The target is a DUF3223 domain-containing protein from Gammaproteobacteria.

Target sequence: MGKAKPVTIAGRMFTSQGEAQDYFKSQKKELLPEGPIKEGLLFNALKDVYERYCDNSPGYELNGRLITAFSVDFEKRKIGNSWVTHPCYKVHFSNNEIRPFSVDKAVQSVANSTK

Starting antibody Fv, numbered sequentially along each chain: VH: EVQLVQSGAEVKKPGESLRISCKGSGYTFTDDDIEWVRQMPGKGLEWMGDIYPGSSDITYSPSFQGHVTISADKSISTAYLQWSSLKASDTAMYYCARQKGKTSLYFDYWGQGTLVTVSS VL: DIVMTQTPLSLPVTPGEPASISCKSSQSLQLEDFSDYLLTWYLQKPGQSPQLLIYWDSKRASGVPDRFSGSGSGTDFTLKISRVEAEDVGVYYCQNTGYLPKTFGQGTKLEIK

Computed backbone of the complex, before any changes:
Amino acid sequence: MGKAKPVTIAGRMFTSQGEAQDYFKSQKKELLPEGPIKEGLLFNALKDVYERYCDNSPGYELNGRLITAFSVDFEKRKIGNSWVTHPCYKVHFSNNEIRPFSVDKAVQSVANSTK
Amino acid sequence: EVQLVQSGAEVKKPGESLRISCKGSGYTFTDDDIEWVRQMPGKGLEWMGDIYPGSSDITYSPSFQGHVTISADKSISTAYLQWSSLKASDTAMYYCARQKGKTSLYFDYWGQGTLVTVSS
Amino acid sequence: DIVMTQTPLSLPVTPGEPASISCKSSQSLQLEDFSDYLLTWYLQKPGQSPQLLIYWDSKRASGVPDRFSGSGSGTDFTLKISRVEAEDVGVYYCQNTGYLPKTFGQGTKLEIK
């Protein structure tokens, strides 16, 4: 049985990649009615994981943009032959661009780069 | 206050064209979806499709794809439902409804309905 | 397409008594990363447009009395009215919006007997 690999995000240690992913997933519902967040513990955690994900990922460079907020809204996803709705995190930038991202992939990227 | 005001009742013959309207007020029209729902006489509700006026993204129910056209004119906060050639089976009440953005996914405000009667 | 099946289709009720309406989907309405269900209840009173009652399976819309409650999971959803009043007469519809198309149930007509 292999050990789970801890990951630290914004000073909080999660005992596994899965625990960190579950934390961010659990927060999506609360952001739906609240609109964009620009500060606080969740904002700092999302910013930390997103910036590290950008550092690890060709094509995701920040390129001088500042992160100004995070939000959640529903996006459509095709699963098999069906279109299904899912809550999706969005990053807001200083140039007014709003971009969806996979928090699972971001956390995975951060967890895998802990050399 | 959010309001959706629909155009008046229509009496038409088969083969005629028709466009009915739904004017939104009391909110930012381009922020929210407009949904179209059919109710045939004595029957239940059927989702026809929707439009997001901010980007003109349109989704049709498979049952209505190719049979109606959904559109909007955001300069006058109005959505449209249109037929190029009406059939007697198009006789129904047609409702528009608002779905608030991509954060709610339920229809919170409804228009008063437009009765369309298609008969020889 | 997800089929939404309501039972009963006709529900005569004595004023002051409880009522319960079932809505079943042809497949689970469980969503990835969302603990609620995008299952909505509407009331269409005689001669009126539909009006929102319950959204996200259990949340009451603004102005809806607390005698209305929704619950459910997976494929099985229920609207309950703890004490039916005369103003509750009409046709109740459930709707799925988590999967396209956004299908309605066939409706349940609540009547005072």
């Amino acid at each position: 049985m292999g050990k789970a690999k801890p990951v630290t995000i914004a000073g909080r240690m999660f005992t596994s990649q899965g625990e960190a992913q579950d934390y961010f997933k659990s927060q999506k519902k609360e952001l739906l009615p609240e609109g964009p967040i620009k500060e606080g513990l969740l904002f700092n955690a999302l910013k930390d994981v997103y910036e590290r994900y950008c550092d690890n990922s060709p094509g995701y460079e920040l390129n001088g943009r500042l992160i100004t907020a995070f939000s959640v809204d529903f996006e459509k996803r095709k699963i098999g032959n069906s279109w299904v709705t899912h809550p999706c995190y969005k990053v807001h930038f200083s140039n007014n661009e709003i971009r969806p991202f996979s928090v699972d992939k971001a956390v995975q990227s951060v967890a895998n780069s802990t050399k | 206050e959010v309001q959706l005001v629909q155009s008046g009742a229509e009496v038409k013959k088969p083969g005629e064209s028709l466009r009915i309207s739904c004017k939104g007020s009391g909110y930012t029209f381009t922020d929210d979806d407009i949904e179209w729902v059919r109710q045939m006489p004595g029957k239940g509700l059927e989702w026809m499709g929707d439009i997001y006026p901010g980007s003109s993204d349109i989704t049709y129910s498979p049952s209505f794809q190719g049979h109606v056209t959904i559109s909007a004119d955001k300069s006058i906060s109005t959505a449209y439902l249109q037929w190029s050639s009406l059939k007697a089976s198009d006789t129904a009440m047609y409702y528009c409804a608002r779905q608030k953005g991509k954060t709610s996914l339920y229809f919170d405000y409804w228009g008063q309905g437009t009765l369309v009667t298609v008969s020889s | 397409d997800i089929v939404m099946t309501q039972t009963p289709l006709s529900l005569p009720v004595t004023p002051g008594e409880p009522a319960s309406i079932s809505c079943k989907s042809s497949q689970s309405l469980q969503l990835e990363d969302f603990s609620d269900y995008l299952l909505t209840w509407y009331l269409q009173k005689p001669g009126q447009s539909p009006q929102l009652l319950i959204y996200w399976d259990s949340k009451r819309a603004s102005g809806v009395p607390d005698r209305f409650s929704g619950s459910g999971s997976g494929t099985d959803f229920t609207l309950k009215i703890s004490r039916v009043e005369a103003e509750d007469v009409g046709v109740y519809y459930c709707q799925n919006t988590g999967y396209l198309p956004k299908t309605f149930g066939q409706g349940t007509k609540l009547e005072i007997k």

All structures and binding outcomes here are computed predictions, not measurements.

Round 1 puts tryptophan in place of light-chain Glu32. As far as binding goes, the edit is predicted to be detrimental relative to the starting design, our first template. The glutamate forms a salt bridge with target Arg77, which a neutral indole ring cannot reproduce. That loss may matter in this setting, but the variant cannot be placed reliably on the target, so its contacts are unknown.

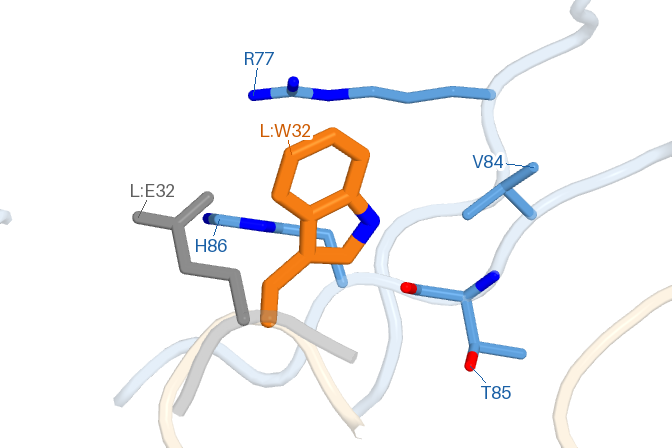
Tryptophan in place of light-chain Glu32 near target Arg77, Val84, Thr85 and His86, with the old side chain gray, the new one orange and target residues blue. Throughout, dashed lines are the polar contacts of just the one model drawn; some don't hold up in repeat predictions, and the text doesn't count them.

Round 2 tries isoleucine in place of light-chain Leu100. This leaves the binder's predicted hold looser than the template's. The leucine rests against target Lys76 and Trp83, and its backbone hydrogen-bonds to that of Trp83. Isoleucine is similarly hydrophobic but branches closer to the backbone. Without a dependable model of the variant, the contacts do not explain the setback.

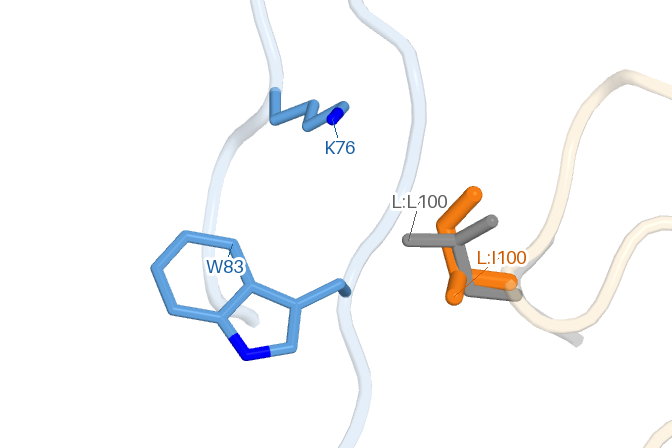
Isoleucine in place of light-chain Leu100, beside target Lys76 and Trp83.

Round 3 combines methionine in place of light-chain Phe34 with tyrosine in place of light-chain Leu38. This variant may well bind less tightly than the template, according to the prediction. The phenylalanine lies against target Lys29, Leu32, Phe74 and Pro87, and the leucine also meets Phe74. Reshaping both side chains could disturb this largely nonpolar patch, though no trustworthy arrangement emerges and neither edit can be blamed individually.

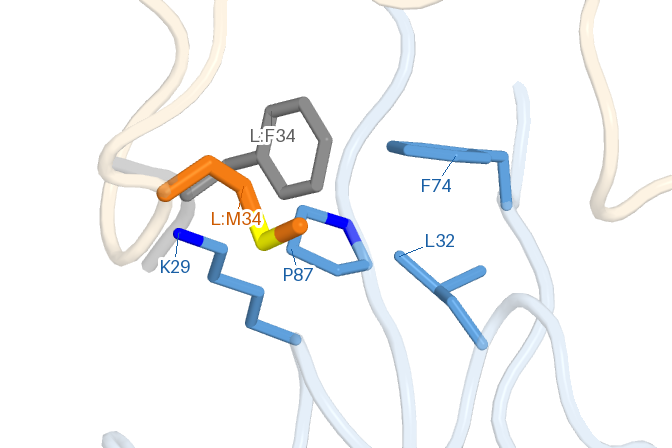
Methionine in place of light-chain Phe34, with target Lys29, Leu32, Phe74 and Pro87.

Round 4 introduces tyrosine in place of heavy-chain Asp33 and leucine in place of light-chain Thr97. The pair is expected to strengthen the complex, and the variant becomes the template. The aspartate has no consistent target contact, whereas the tyrosine grazes target Lys76. The threonine only brushes target Thr85, whereas the leucine hydrogen-bonds to it through the backbone.

Other contacts shift too. Heavy-chain Asp50 gains a salt bridge to target Lys76, light-chain Leu31 meets target Phe74, and light-chain Glu32 hydrogen-bonds to target His86. Meanwhile, light-chain Phe34 and Leu38 leave target Phe74, and light-chain Asp33 loses its bridge to target Lys25. The benefit may come from this wider resettling, and cannot be assigned to either edit.

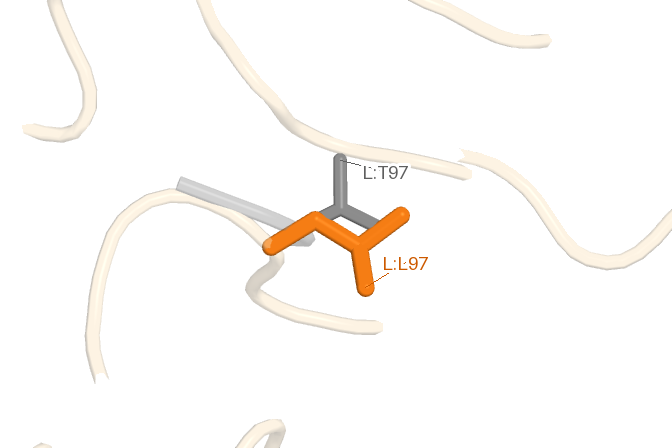
Leucine in place of light-chain Thr97, with no target residue close enough to be drawn.

Round 5 places arginine in place of heavy-chain Thr103. For binding the target, the edit is computed to be detrimental. The threonine touches target Leu32 and Asp73, while the arginine keeps the first contact and makes a salt bridge of the second. Light-chain Phe34 and Leu38 return to target Phe74, but light-chain Leu31 leaves it, and light-chain Glu32 loses its hydrogen bond to target His86. An attractive new charge pair apparently need not repay the rearrangement that accompanies it.

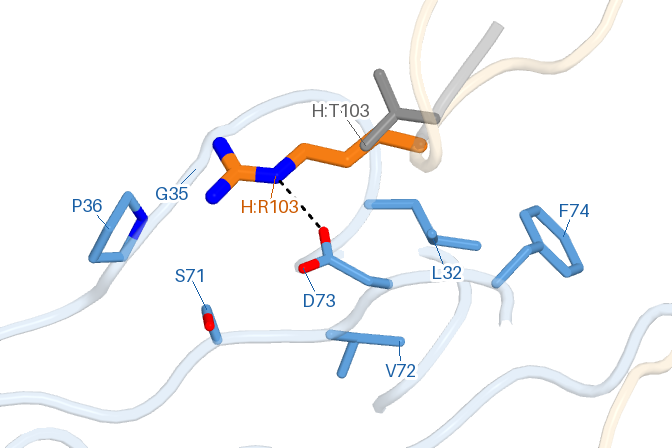
Arginine in place of heavy-chain Thr103, among target residues including Leu32, Asp73 and Phe74.

Round 6 pairs leucine in place of heavy-chain Tyr33 with arginine in place of heavy-chain Thr59. The modelled grip is far looser than the template's. Both old residues sit by target Lys76, the tyrosine skimming it and the threonine hydrogen-bonding to it. Arginine would bring a positive charge beside that lysine. Repulsion is therefore plausible, but the edits come together and the variant's position on the target is uncertain.

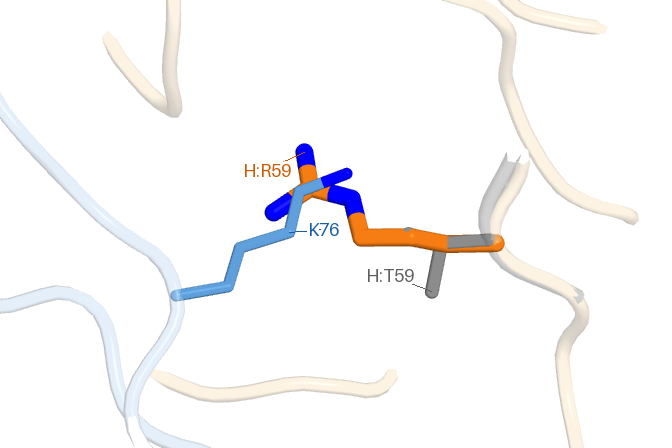
Arginine in place of heavy-chain Thr59 near target Lys76, with the variant laid onto the template's pose.

Round 7 tests serine in place of heavy-chain Thr103 and glycine in place of light-chain Phe34. The prediction is that this variant may well bind far less tightly than the template. The threonine contacts target Leu32 and Asp73, and the phenylalanine covers target Lys28, Lys29, Leu32 and Pro87. The edits remove a methyl group and an entire aromatic side chain, so lost packing is a likely cause, although there is no reliable structure to confirm it.

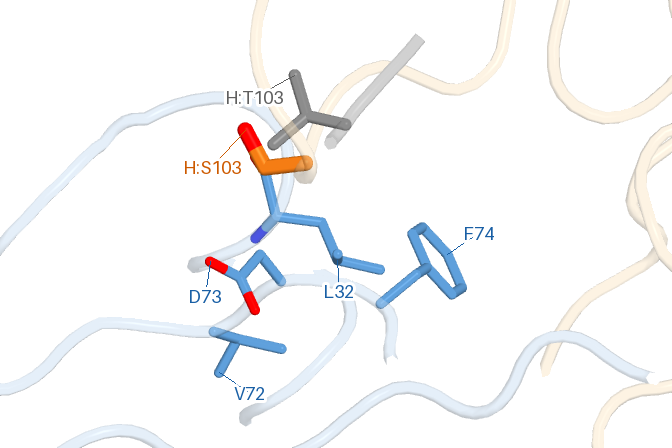
Serine in place of heavy-chain Thr103, with target Leu32, Val72, Asp73 and Phe74.

Round 8 brings glutamate in place of heavy-chain Tyr33 and histidine in place of light-chain Glu32. Note that these edits are expected to weaken the complex greatly. They put at risk the tyrosine's light touch on target Lys76 and the light-chain hydrogen bond to target His86. An acid near Lys76 might seem appealing, yet no convincing binding mode appears, and the old contacts do not account for so large a drop.

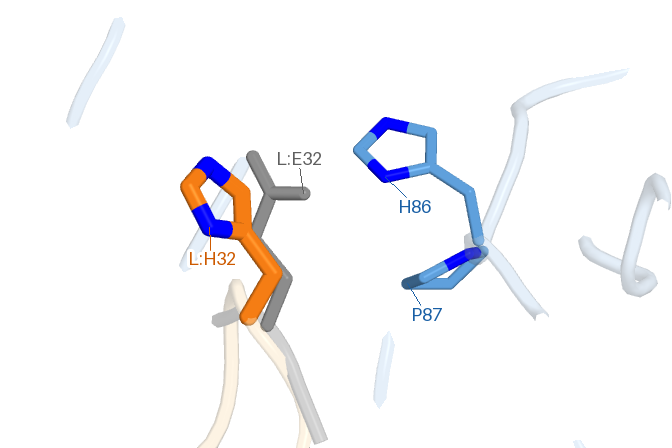
Histidine in place of light-chain Glu32, beside target His86 and Pro87.

Round 9 returns to tryptophan in place of light-chain Glu32, now on the template from round 4. In terms of predicted binding, the edit is roughly neutral, and it is not kept. The hydrogen bond to target His86 gives way to ring contacts with target Phe74, Thr85, His86 and Pro87. Among other shifts, light-chain Asp33 loses its salt bridge to target Lys28. Added packing and lost polar bonds seem to cancel, and the contrast with round 1 shows that an edit's effect depends on its surroundings.

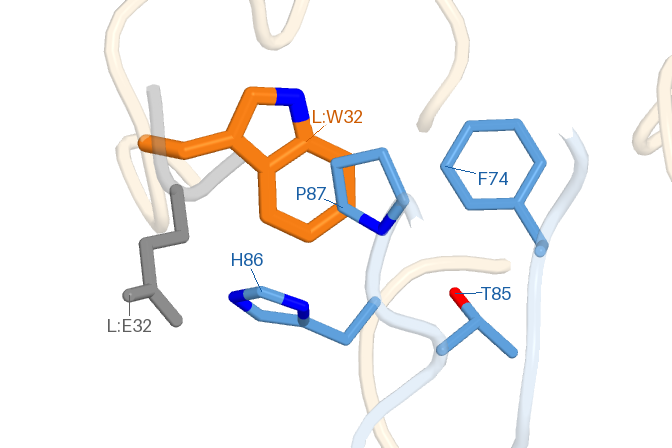
Tryptophan in place of light-chain Glu32, with target Phe74, Thr85, His86 and Pro87.

Round 10 uses proline in place of heavy-chain Leu105 and glutamate in place of light-chain Leu97. These leave the computed hold about as it was, and the template stays. Proline preserves the leucine's contact with target Phe74, though not with Thr85. Glutamate retains the backbone hydrogen bond to target Thr85, which may explain why such a different side chain is tolerated.

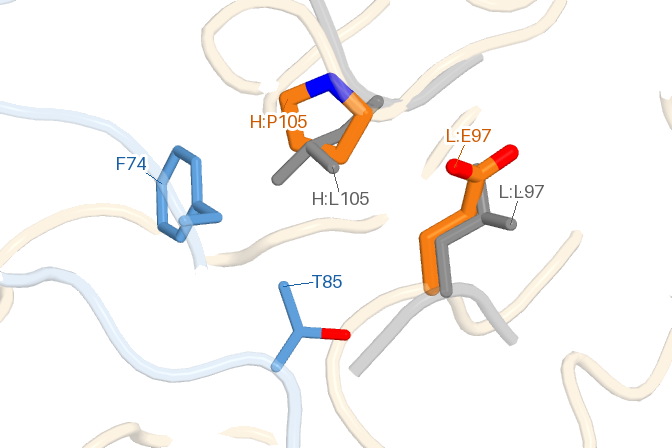
Proline in place of heavy-chain Leu105 and glutamate in place of light-chain Leu97, with target Phe74 and Thr85.

Round 11 sets proline in place of heavy-chain Lys102 and glutamate in place of light-chain Asp36. As modelled, the variant may well bind much less tightly than the template. Although close to the like charge of target Lys90, the lysine touches target Asp73, bridges to Glu75 and pairs backbone to backbone with Phe74. Proline lacks both the charge and the amide hydrogen, and restricts backbone shape. The aspartate bridges to target Lys29, and a longer acid could misalign that pair. Either explanation is tentative, since the variant has no well-defined placement.

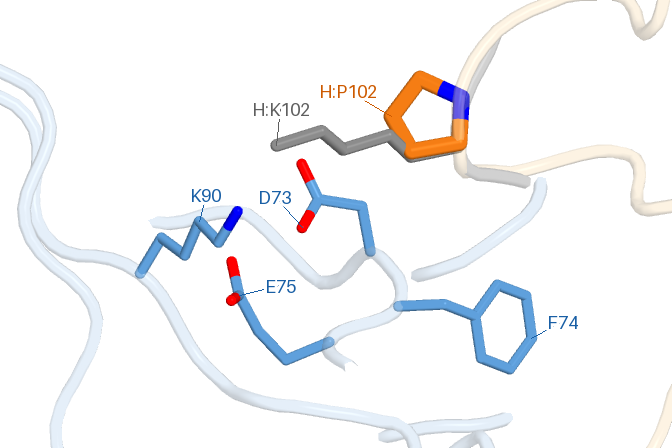
Proline in place of heavy-chain Lys102, with target Asp73, Phe74, Glu75 and Lys90.

Round 12 puts valine in place of light-chain Gly98. This edit is expected to strengthen the complex, and it joins the template. Valine keeps the glycine's backbone pairing with target Thr85 and adds further backbone hydrogen bonding to that residue, while light-chain Leu38 loses its packing there. Because valine allows fewer backbone conformations than glycine, it may steady the CDR-L3 loop against the target's strand.

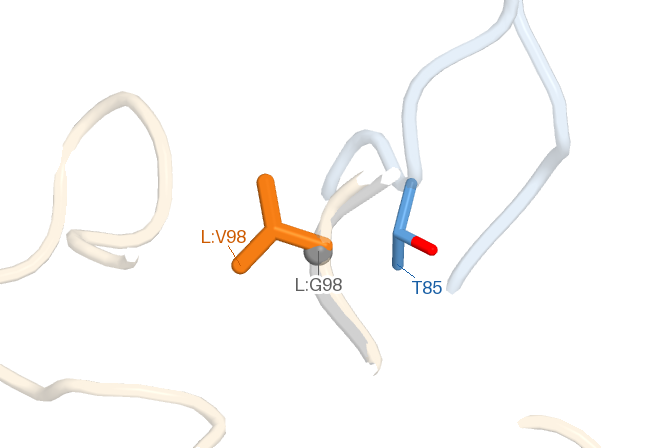
Valine in place of light-chain Gly98, beside target Thr85.

Round 13 combines tryptophan in place of light-chain Glu32 with isoleucine in place of light-chain Leu100. As far as binding goes, the pair is predicted to be beneficial, and both edits are carried forward. Tryptophan trades a salt bridge to target Arg77 and a hydrogen bond to His86 for packing against Ile79, Val84 and His86, a surface suited to a broad ring. Isoleucine maintains the leucine's contacts with target Lys76 and Trp83, including the backbone pairing.

Elsewhere, light-chain Asp33 reaches target Pro87 and light-chain Tyr99 reaches target Ser82, while light-chain Val98 gives up its added hydrogen bond. Each edit alone hurts the starting design, so their success here probably depends on each other, on the intervening edits, or both.

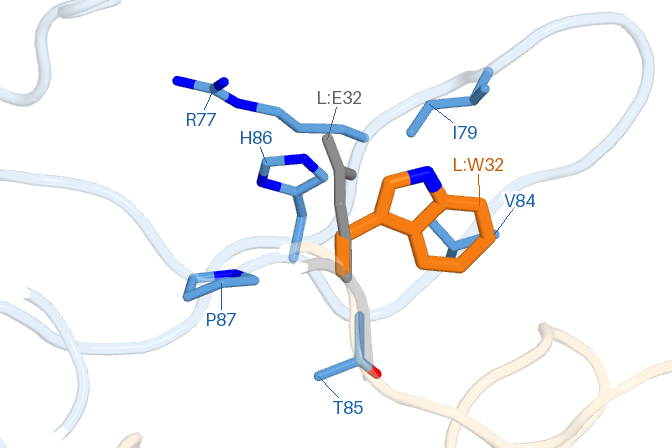
Tryptophan in place of light-chain Glu32, among target residues including Arg77, Ile79, Val84 and His86.

Round 14 tries phenylalanine in place of light-chain Leu31 and methionine in place of light-chain Leu38. They leave the predicted hold far looser than the template's. Light-chain Leu31 sits on target Phe74, but its replacement lies against target Ile79 and Val84. The methionine meets Phe74, where its predecessor only grazes target Thr85. Light-chain Trp32, Asp36 and Trp56 lose their packing with target Val84, Lys29 and Phe74, respectively. The new ring may compete with Trp32 for one patch, though the edits are not separated.

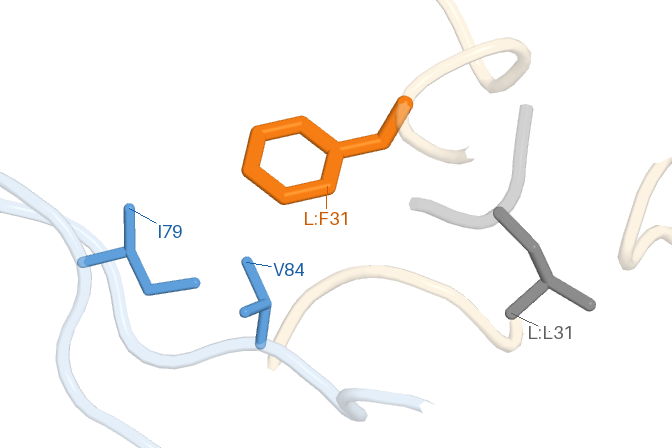
Phenylalanine in place of light-chain Leu31 near target Ile79 and Val84, with the old binder laid onto the new pose.

The best design is the template from round 13, carrying heavy-chain Tyr33 and light-chain Trp32, Leu97, Val98 and Ile100. It is predicted to bind far better than the start, with moderate confidence in the modelled interface.

Final sequence: VH: EVQLVQSGAEVKKPGESLRISCKGSGYTFTDDYIEWVRQMPGKGLEWMGDIYPGSSDITYSPSFQGHVTISADKSISTAYLQWSSLKASDTAMYYCARQKGKTSLYFDYWGQGTLVTVSS VL: DIVMTQTPLSLPVTPGEPASISCKSSQSLQLWDFSDYLLTWYLQKPGQSPQLLIYWDSKRASGVPDRFSGSGSGTDFTLKISRVEAEDVGVYYCQNLVYIPKTFGQGTKLEIK

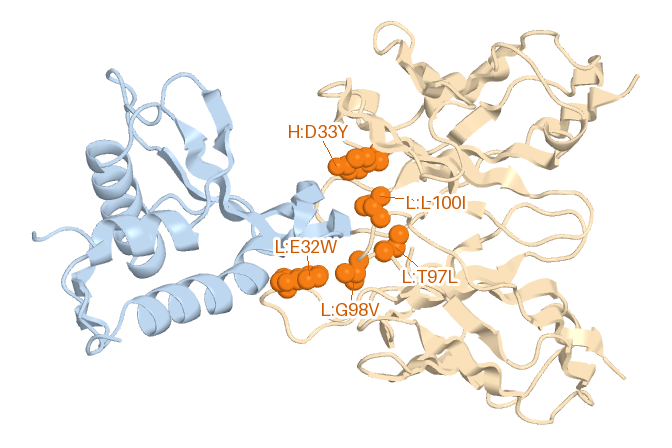
The whole final complex, with the target pale blue, the binder pale orange and side chains that differ from the start as orange spheres.

The predictions favor a binder that pairs its backbone with the target's strands: heavy-chain Lys102 with target Phe74, and light-chain Val98 and Ile100 with target Thr85 and Trp83. Valine is preferred to glycine at light-chain 98, the only gain traced to a single edit. The favored design also covers nonpolar surface, with light-chain Leu31, Phe34 and Trp56 and heavy-chain Leu105 around target Phe74. Tryptophan at light-chain 32 suits target Ile79 and Val84, but appears in an improvement only alongside other edits. The target's lysines take acidic or polar partners: light-chain Asp33 and Asp36 for Lys28 and Lys29, and heavy-chain Asp50 and Thr59 for Lys76, with heavy-chain Tyr33 packed alongside.

The predictions disfavor arginine at heavy-chain 103. Paired edits also counsel caution over proline at heavy-chain 102, positive charge at heavy-chain 59, removing the rings at heavy-chain 33 or light-chain 34, and a bulkier residue at light-chain 31.